# A minibinder against a VOC domain-containing protein

The binder covers a patch of a VOC domain-containing protein where a helix runs beside an exposed strand, presenting a mix of hydrophobic side chains, charges and open backbone. The 67-residue minibinder meets this surface with a four-stranded sheet.

Target: MPAAAPGRTFRYTGVTRGPEERGESDVIRKMQAVALDCADPVRLASFYAELLGGRVVADPDDSDWLEVHGFEGTPLALQRVDGYRPPEWPGQDHPQQLHLDFDVDDLEGEEKRALALGATVLERTDQLRPGANWRVYADPAGHPFCLCLH

Starting binder: MNFRRVDDNTYFAHAELSGDLLAVFNIYLDDDGDVTKIEAYASPDVDYSAELAELVAEIRADFAARR

Structure prediction before any mutation:
């Protein structure tokens, strides 16, 4: 058993059917969420809810875990951790946990909106490398993410 | 704006509070514009009652204007 990963409260309650009713299988059923660590899950969930056009969902049994739903893709989860230390990008001294990539139709417009929501620019790669169509930002918890022109 | 319509009867809203704290809300209305449920998420012991009341009033006005 993994030690002390508190607040993993993704609920299957209310599921009325098992694998047997749709053909039994041993495979993973779906990717339930992608989780990001943070000091302030309310603020980080609000950022992604506004960025992605979704809403915040909470587990009433776990105040340290919030999810963002209502957008196309796998839900994001924001996990409060004590002593949270943001990643430093680029580099491996304080490496990113993961790196999120988002498709956009209007890179300049979406950048302006992301910055107004509290993101910061890490690298405008489209202005530095021939053929690049993305830019790198930090979210309010310091996680890198990209806006990628579709 | 401190709120956004998520679907026909649901709003997502947020309020900046003192001490650099944030509260977020899901606010549900019936078809008559009456609030039926509020889900609130904030740091423990945060008093958001005044901010929520202002948001509800603004959301009801927004809902009524879309009719």
């Amino acid at each position: 058993m993994p030690a002390a990963a508190p607040g993993r409260t993704f609920r299957y309650t209310g599921v009325t059917r098992g694998p047997e009713e749709r053909g039994e299988s041993d495979v993973i059923r779906k990717m339930q969420a992608v989780a990001l660590d943070c000091a302030d899950p309310v603020r980080l969930a609000s950022f992604y809810a506004e960025l992605l056009g979704g809403r915040v969902v909470a587990d009433p049994d776990d105040s340290d875990w919030l999810e963002v739903h209502g957008f196309e893709g796998t839900p994001l989860a924001l996990q409060r951790v004590d002593g949270y230390r943001p990643p430093e990008w680029p580099g491996q001294d304080h490496p990113q946990q993961l790196h999120l990539d988002f498709d956009v139709d209007d890179l300049e417009g979406e950048e302006k909106r992301a910055l107004a929501l509290g993101a910061t620019v890490l690298e405008r790669t489209d202005q530095l490398r021939p053929g690049a169509n993305w830019r790198v930002y930090a979210d309010p918890a310091g996680h890198p993410f990209c806006l990628c022109l579709h | 704006m401190n709120f956004r319509r998520v679907d026909d009867n649901t709003y997502f809203a947020h309020a900046e509070l003192s001490g650099d704290l944030l509260a977020v809300f899901n606010i549900y209305l019936d078809d008559d514009g009456d609030v039926t449920k509020i889900e609130a998420y904030a740091s423990p012991d945060v008093d958001y009652s005044a901010e929520l009341a202002e948001l509800v009033a603004e959301i009801r006005a927004d809902f009524a204007a879309r009719r």

All structures and outcomes here are model predictions, and none has been checked by experiment. Each variant is compared with the reference, the best design so far, and its swaps carry forward only if it becomes the new reference.

## The face of the sheet

Q: What do Y28E on strand 3 and Y41Q on strand 4 do together?

A: Predicted affinity is about unchanged, and the starting design remains the reference. There, binder Y28 hydrogen-bonds to target R55, and binder Y41 rests against target V56 and A58. The variant cannot be placed reliably, so what replaces these contacts is unknown.

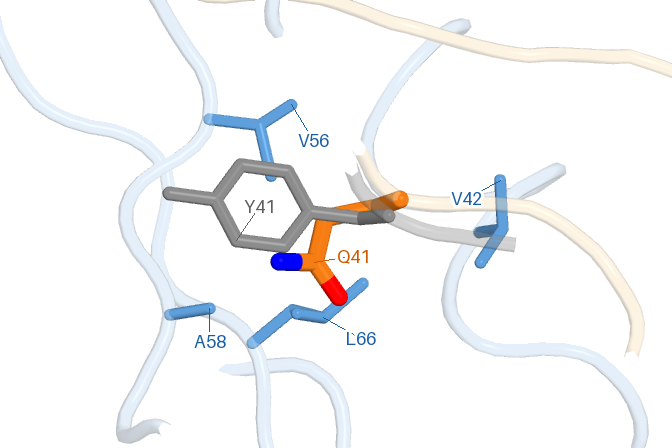
Y41Q near target V42, V56, A58 and L66, with the old side chain gray, the new one orange and target residues blue. Throughout, dashed lines are the polar contacts of just the one model drawn; the discussion ignores those that don't recur across predictions.

Q: How does the binder fare with L22M and V24I, both on strand 3?

A: Predicted affinity rises, and this becomes the reference. Binder M22 keeps the leucine's contacts with target V42 and R43, while I24 keeps the valine's with target V42 and V56. Both now also reach target S46. Fuller hydrophobic coverage of the helix may explain the gain, though neither swap is tested alone.

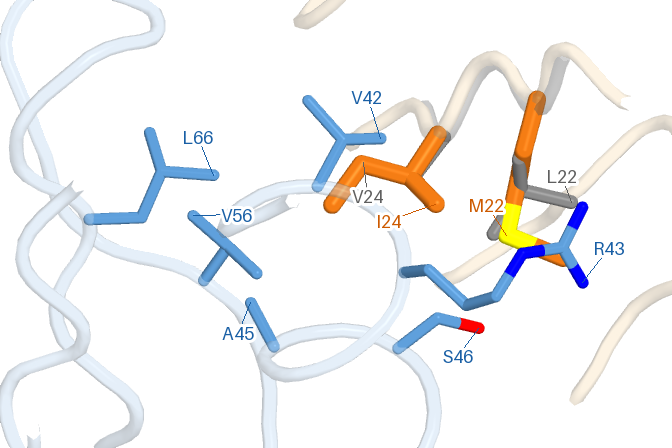
V24I and L22M beside target V42, R43, A45, S46, V56 and L66.

Q: What if strand 2 takes two leucines, F12L and H14L?

A: Predicted binding is much weaker. In the reference, binder F12 bridges the target's helix and strand, touching A49, E50, R55 and V56, and binder H14 lies against target E50. The variant has no dependable pose, but leucine plausibly covers less of this surface than a flat ring does.

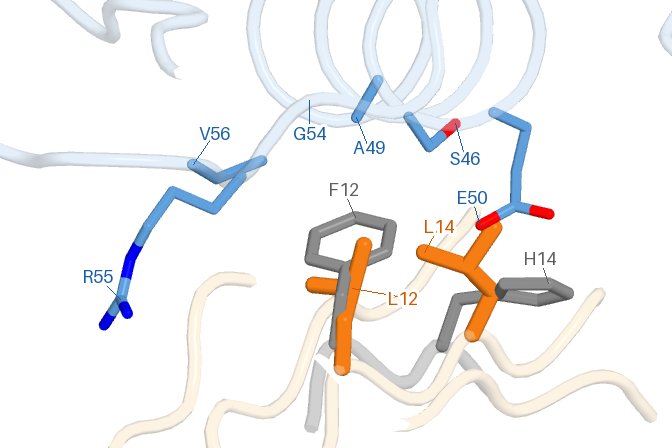
F12L and H14L with target S46, A49, E50, G54, R55 and V56.

Q: What follows from V6Q on strand 1 with I24L on strand 3?

A: Predicted affinity falls. Binder Q6 touches target R55 as the valine does, and L24 adds target A45 to the isoleucine's partners. Elsewhere, binder R4 loses its hydrogen bond to the backbone of target G53, and binder F12 loses touch with target R55. The added contact may come at the cost of the neighbors' fit.

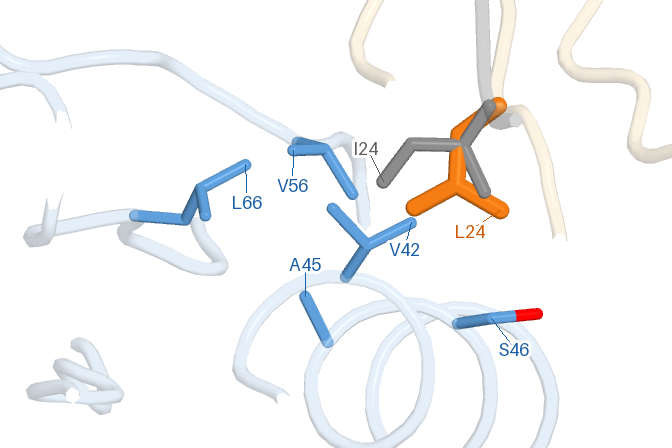
I24L among target V42, A45, S46, V56 and L66.

Q: What is the effect of L21Q and N26H on strand 3?

A: The predicted effect is strongly negative, and the model finds no clear pose. In the reference, binder L21 only grazes target R43, whereas the small amide of binder N26 hydrogen-bonds to the backbone of target V56. A histidine ring may be unable to match that geometry, although L21Q could also contribute.

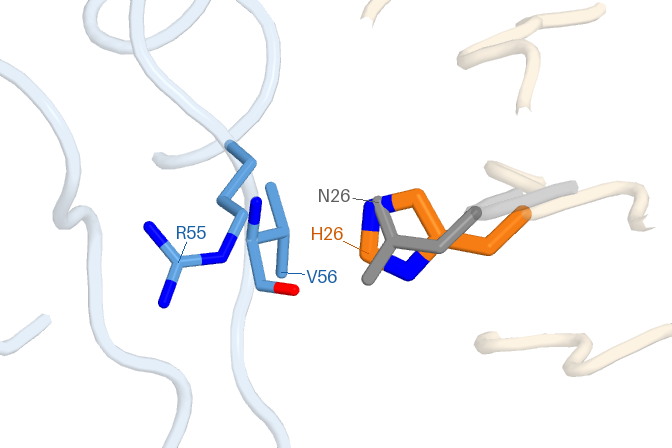
N26H beside target R55 and V56.

## The margins of the interface

Q: How do H14R, D32N, K37R and D62E work as a set?

A: The variant is more likely to bind, by the model, and becomes the reference. Binder H14 lies against target E50, while the longer R14 brushes target S46, E50 and L117. A positive charge near that glutamate could help. The other swaps, in a loop, strand 4 and the binder's helix, have no lasting target contact before or after, so the contacts leave the gain largely unexplained.

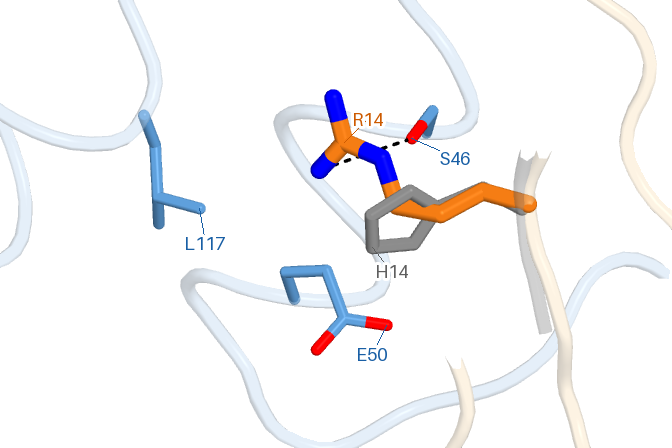
H14R near target S46, E50 and L117.

Q: What happens with A40M and Y41Q on strand 4, plus S43L in the next loop?

A: Predicted affinity holds roughly level, so the reference stays. Binder Q41 touches target A58 and L66 but lacks the tyrosine's contacts with target V56 and P60 and its hydrogen bond to the A58 backbone. Binder M40 and E39 also lose touch with target P60. Binder L43, unlike the serine, reaches target P41 and V42, which may offset those losses.

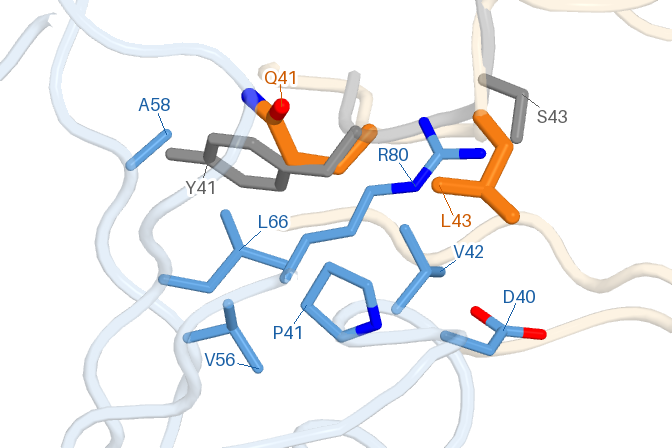
Y41Q and S43L with target D40, P41, V42, V56, A58, L66 and R80.

Q: What comes of E16W on strand 2 with I24F and N26M on strand 3?

A: Predicted affinity drops sharply, and no pose can be trusted. Tryptophan cannot form binder E16's salt bridge with target R43, and methionine lacks the amide that binder N26 offers the backbone of target V56. Phenylalanine may also be too bulky where binder I24 meets target V42 and V56. Any of these could be responsible.

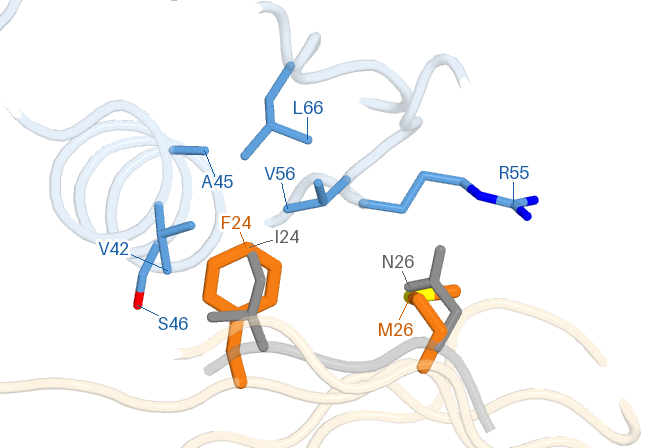
I24F and N26M with target V42, A45, S46, R55, V56 and L66.

Q: How does the design respond to R4K, L21D and A40G, on strands 1, 3 and 4?

A: It is far less likely to bind, by the model, and its placement is uncertain. Binder L21 and A40 only skim target R43 and P60, respectively. Binder R4, however, forms a salt bridge with target E50 and hydrogen-bonds to the backbone of target A49, G53 and G54. Lysine keeps the charge but probably cannot span that network as arginine's branched tip does.

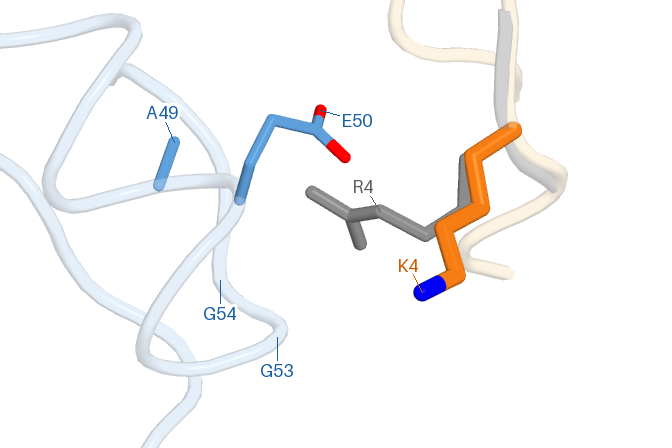
R4K with target A49, E50, G53 and G54, the variant laid onto the earlier design's pose.

## Aromatic side chains and their polar neighbors

Q: What do R4D, F12L and Y41F do in combination?

A: Predicted affinity decreases steeply. Binder D4 puts a negative charge near target E50, replacing the arginine's salt bridge and hydrogen bonds with likely repulsion. Binder L12 keeps target A49 and E50 but misses V56. Binder F41 loses the tyrosine's hydrogen bond to target A58 and its contact with P60. A new contact between binder V6 and target G54 does not appear to compensate.

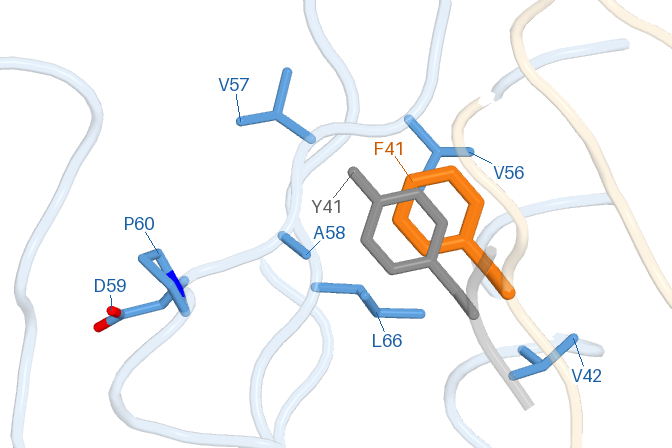
Y41F with target V42, V56, V57, A58, D59, P60 and L66.

Q: Where do F12S on strand 2, and D20G and M22F on strand 3, leave the design?

A: The predicted effect is negative, and large. Binder S12 gives up the ring's contacts and merely brushes target G54. Binder G20 loses the backbone hydrogen bond to target R43, and F22 retains target R43 but not V42 or S46. Binder E16's salt bridge and Y41's hydrogen bond also vanish, suggesting a loosening across the interface.

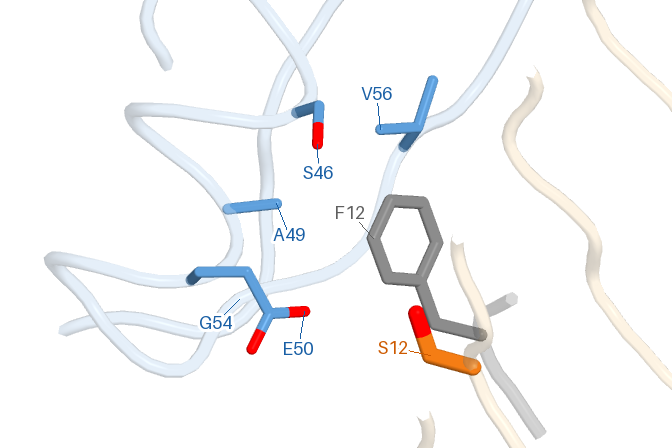
F12S near target S46, A49, E50, G54 and V56.

Q: What about two tryptophans, E16W and Y41W?

A: Predicted binding is weaker. Binder W41 still covers target V56, A58 and L66, and its hydrogen bond moves from the backbone of target A58 to that of D59. Binder W16 makes no stable contact in place of the salt bridge to target R43. Binder D20 and M22 also let go of that arginine, although binder L21 moves against it, so the cost may lie at this end.

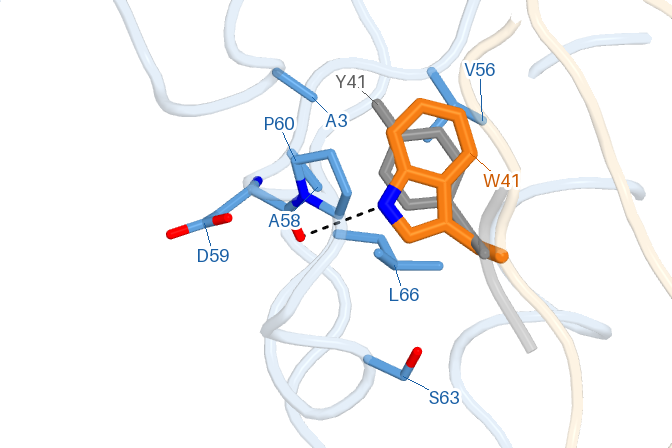
Y41W with target A3, V56, A58, D59, P60, S63 and L66.

Q: What results from E16M on strand 2 and E39Q on strand 4?

A: Predicted affinity falls a long way. The pose shifts, binder M16 forms no salt bridge with target R43, and Q39 loses the glutamate's contact with target P60. The hydrogen bonds from binder D20 to target R43 and from binder Y41 to target A58 go too. Every variant that removes E16 does worse, which suggests its charge helps seat the sheet.

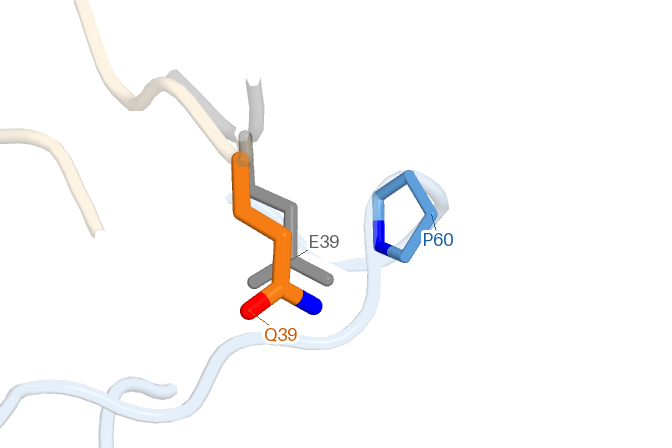
E39Q beside target P60.

Q: How does the combination of R14H, D20G and Y41F compare?

A: Predicted affinity decreases. Binder H14 returns to target E50 without the arginine's light reach to S46 and L117. Binder G20 keeps the hydrogen bond to target R43, which uses the binder's backbone and needs no side chain. Binder F41 loses target V56, P60 and the hydrogen bond to A58. The cost cannot be assigned to one swap.

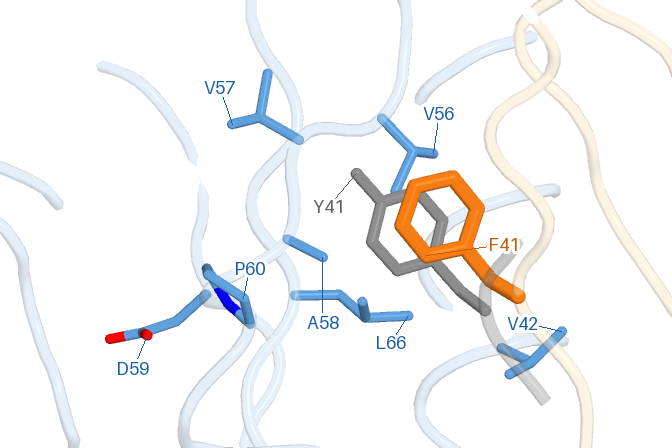
Y41F alongside target V42, V56, V57, A58, D59, P60 and L66.

Q: What changes with F12H, A23I and Y41F, on strands 2, 3 and 4?

A: The design is much less likely to bind, by the model. Binder H12 keeps target A49 and V56 and trades E50 for R55. Binder I23 loses the alanine's faint contact with target V42, and F41 again lacks the hydrogen bond to target A58. Histidine may be too polar for its seat, since every variant without F12 fares far worse, though always alongside other swaps.

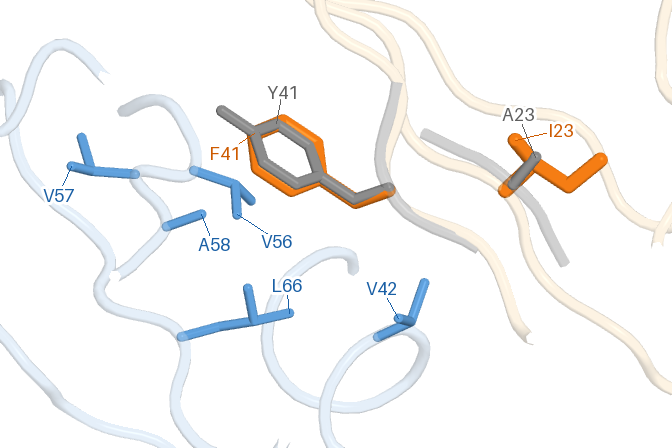
Y41F and A23I with target V42, V56, V57, A58 and L66, the old binder laid onto the new pose.

## Strand 3 and the loop after strand 4

Q: What is the outcome of I24A, with P44E in the loop and A57E in the binder's helix?

A: Predicted affinity increases, giving a new reference. Binder A24 only skims target V42, S46 and V56. Binder E44 grazes target S63 as the proline does, and position 57 stays clear of the target. The pose shifts, bringing binder R4, V6 and F12 against target E50, G54 and S46, respectively, while binder Y41 loses its hydrogen bond to target A58. Isoleucine suits the earlier pose, but alanine may let the sheet settle differently.

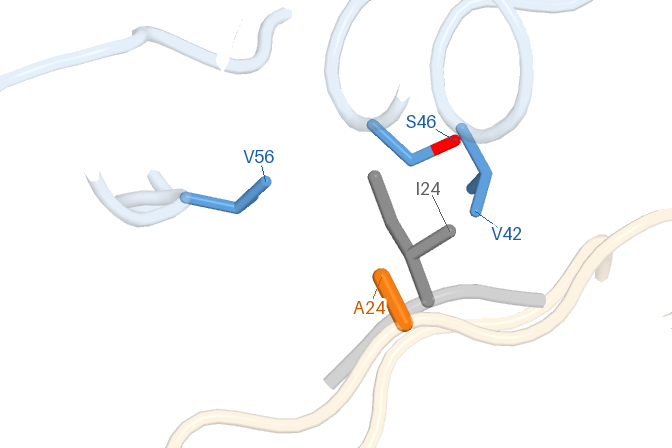
I24A with target V42, S46 and V56, the old binder laid onto the new pose.

Q: What do L21G on strand 3 and L52V in the binder's helix bring?

A: Predicted binding is stronger, and both swaps are kept. Binder L21 just brushes target D40 and R43, whereas the backbone of G21 hydrogen-bonds to R43, perhaps helped by glycine's flexibility. Binder S43 gains a hydrogen bond to target D40, although binder E44 now sits near the like charge of target D64. Neither residue at binder position 52 engages the target.

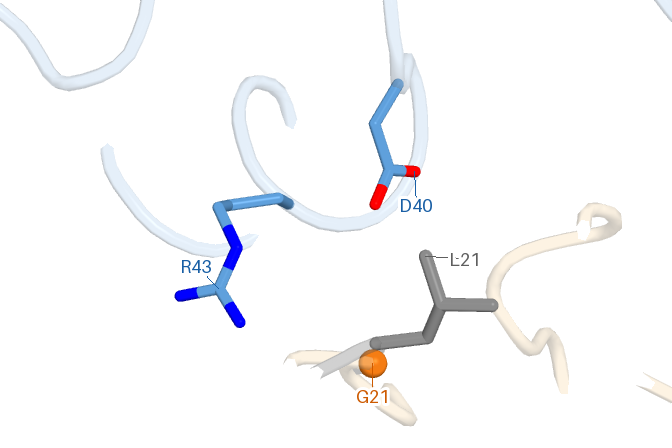
L21G beside target D40 and R43.

## The whole interface

That last variant is the best overall, with a confidently modelled interface and far stronger predicted binding than the start. It carries H14R, L21G, L22M, V24A, D32N, K37R, P44E, L52V, A57E and D62E.

Final binder: MNFRRVDDNTYFARAELSGDGMAAFNIYLDDNGDVTRIEAYASEDVDYSAEVAELVEEIRAEFAARR

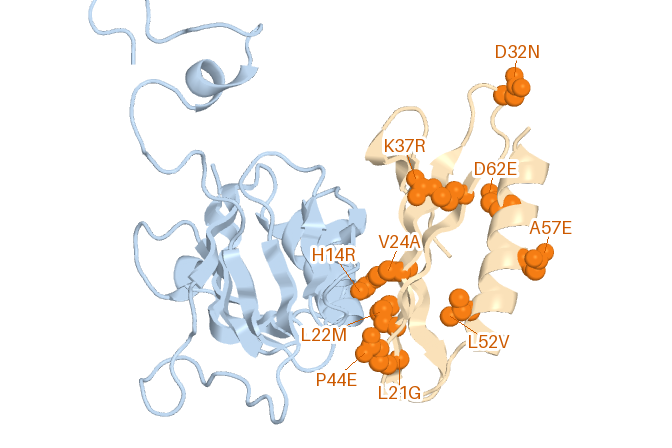
The final complex, with the target pale blue, the binder pale orange and side chains that differ from the start as orange spheres.

Because swaps come in groups, the lessons for single positions are inferences. The predictions favor arginine at binder position 4, bonding to target E50 and the nearby backbone, and phenylalanine at 12, spanning the target's helix and strand. They favor a small amide at binder position 26 for the backbone of target V56, and arginine at 14, which in the final design hydrogen-bonds to target S46 and the L117 backbone.

Around target R43, the model prefers an acidic side chain at binder position 16, accessible backbone at 20 and 21, and methionine at 22, which also covers target V42. Binder position 24 does well with isoleucine or alanine, depending on the pose, while leucine and phenylalanine appear only in poorer variants. Tyrosine at binder position 41 covers target V42, V56 and A58, though glutamine seems tolerated. The predictions argue most against placing an acid at binder position 4, giving up binder F12 or N26, and breaking the salt bridge to target R43.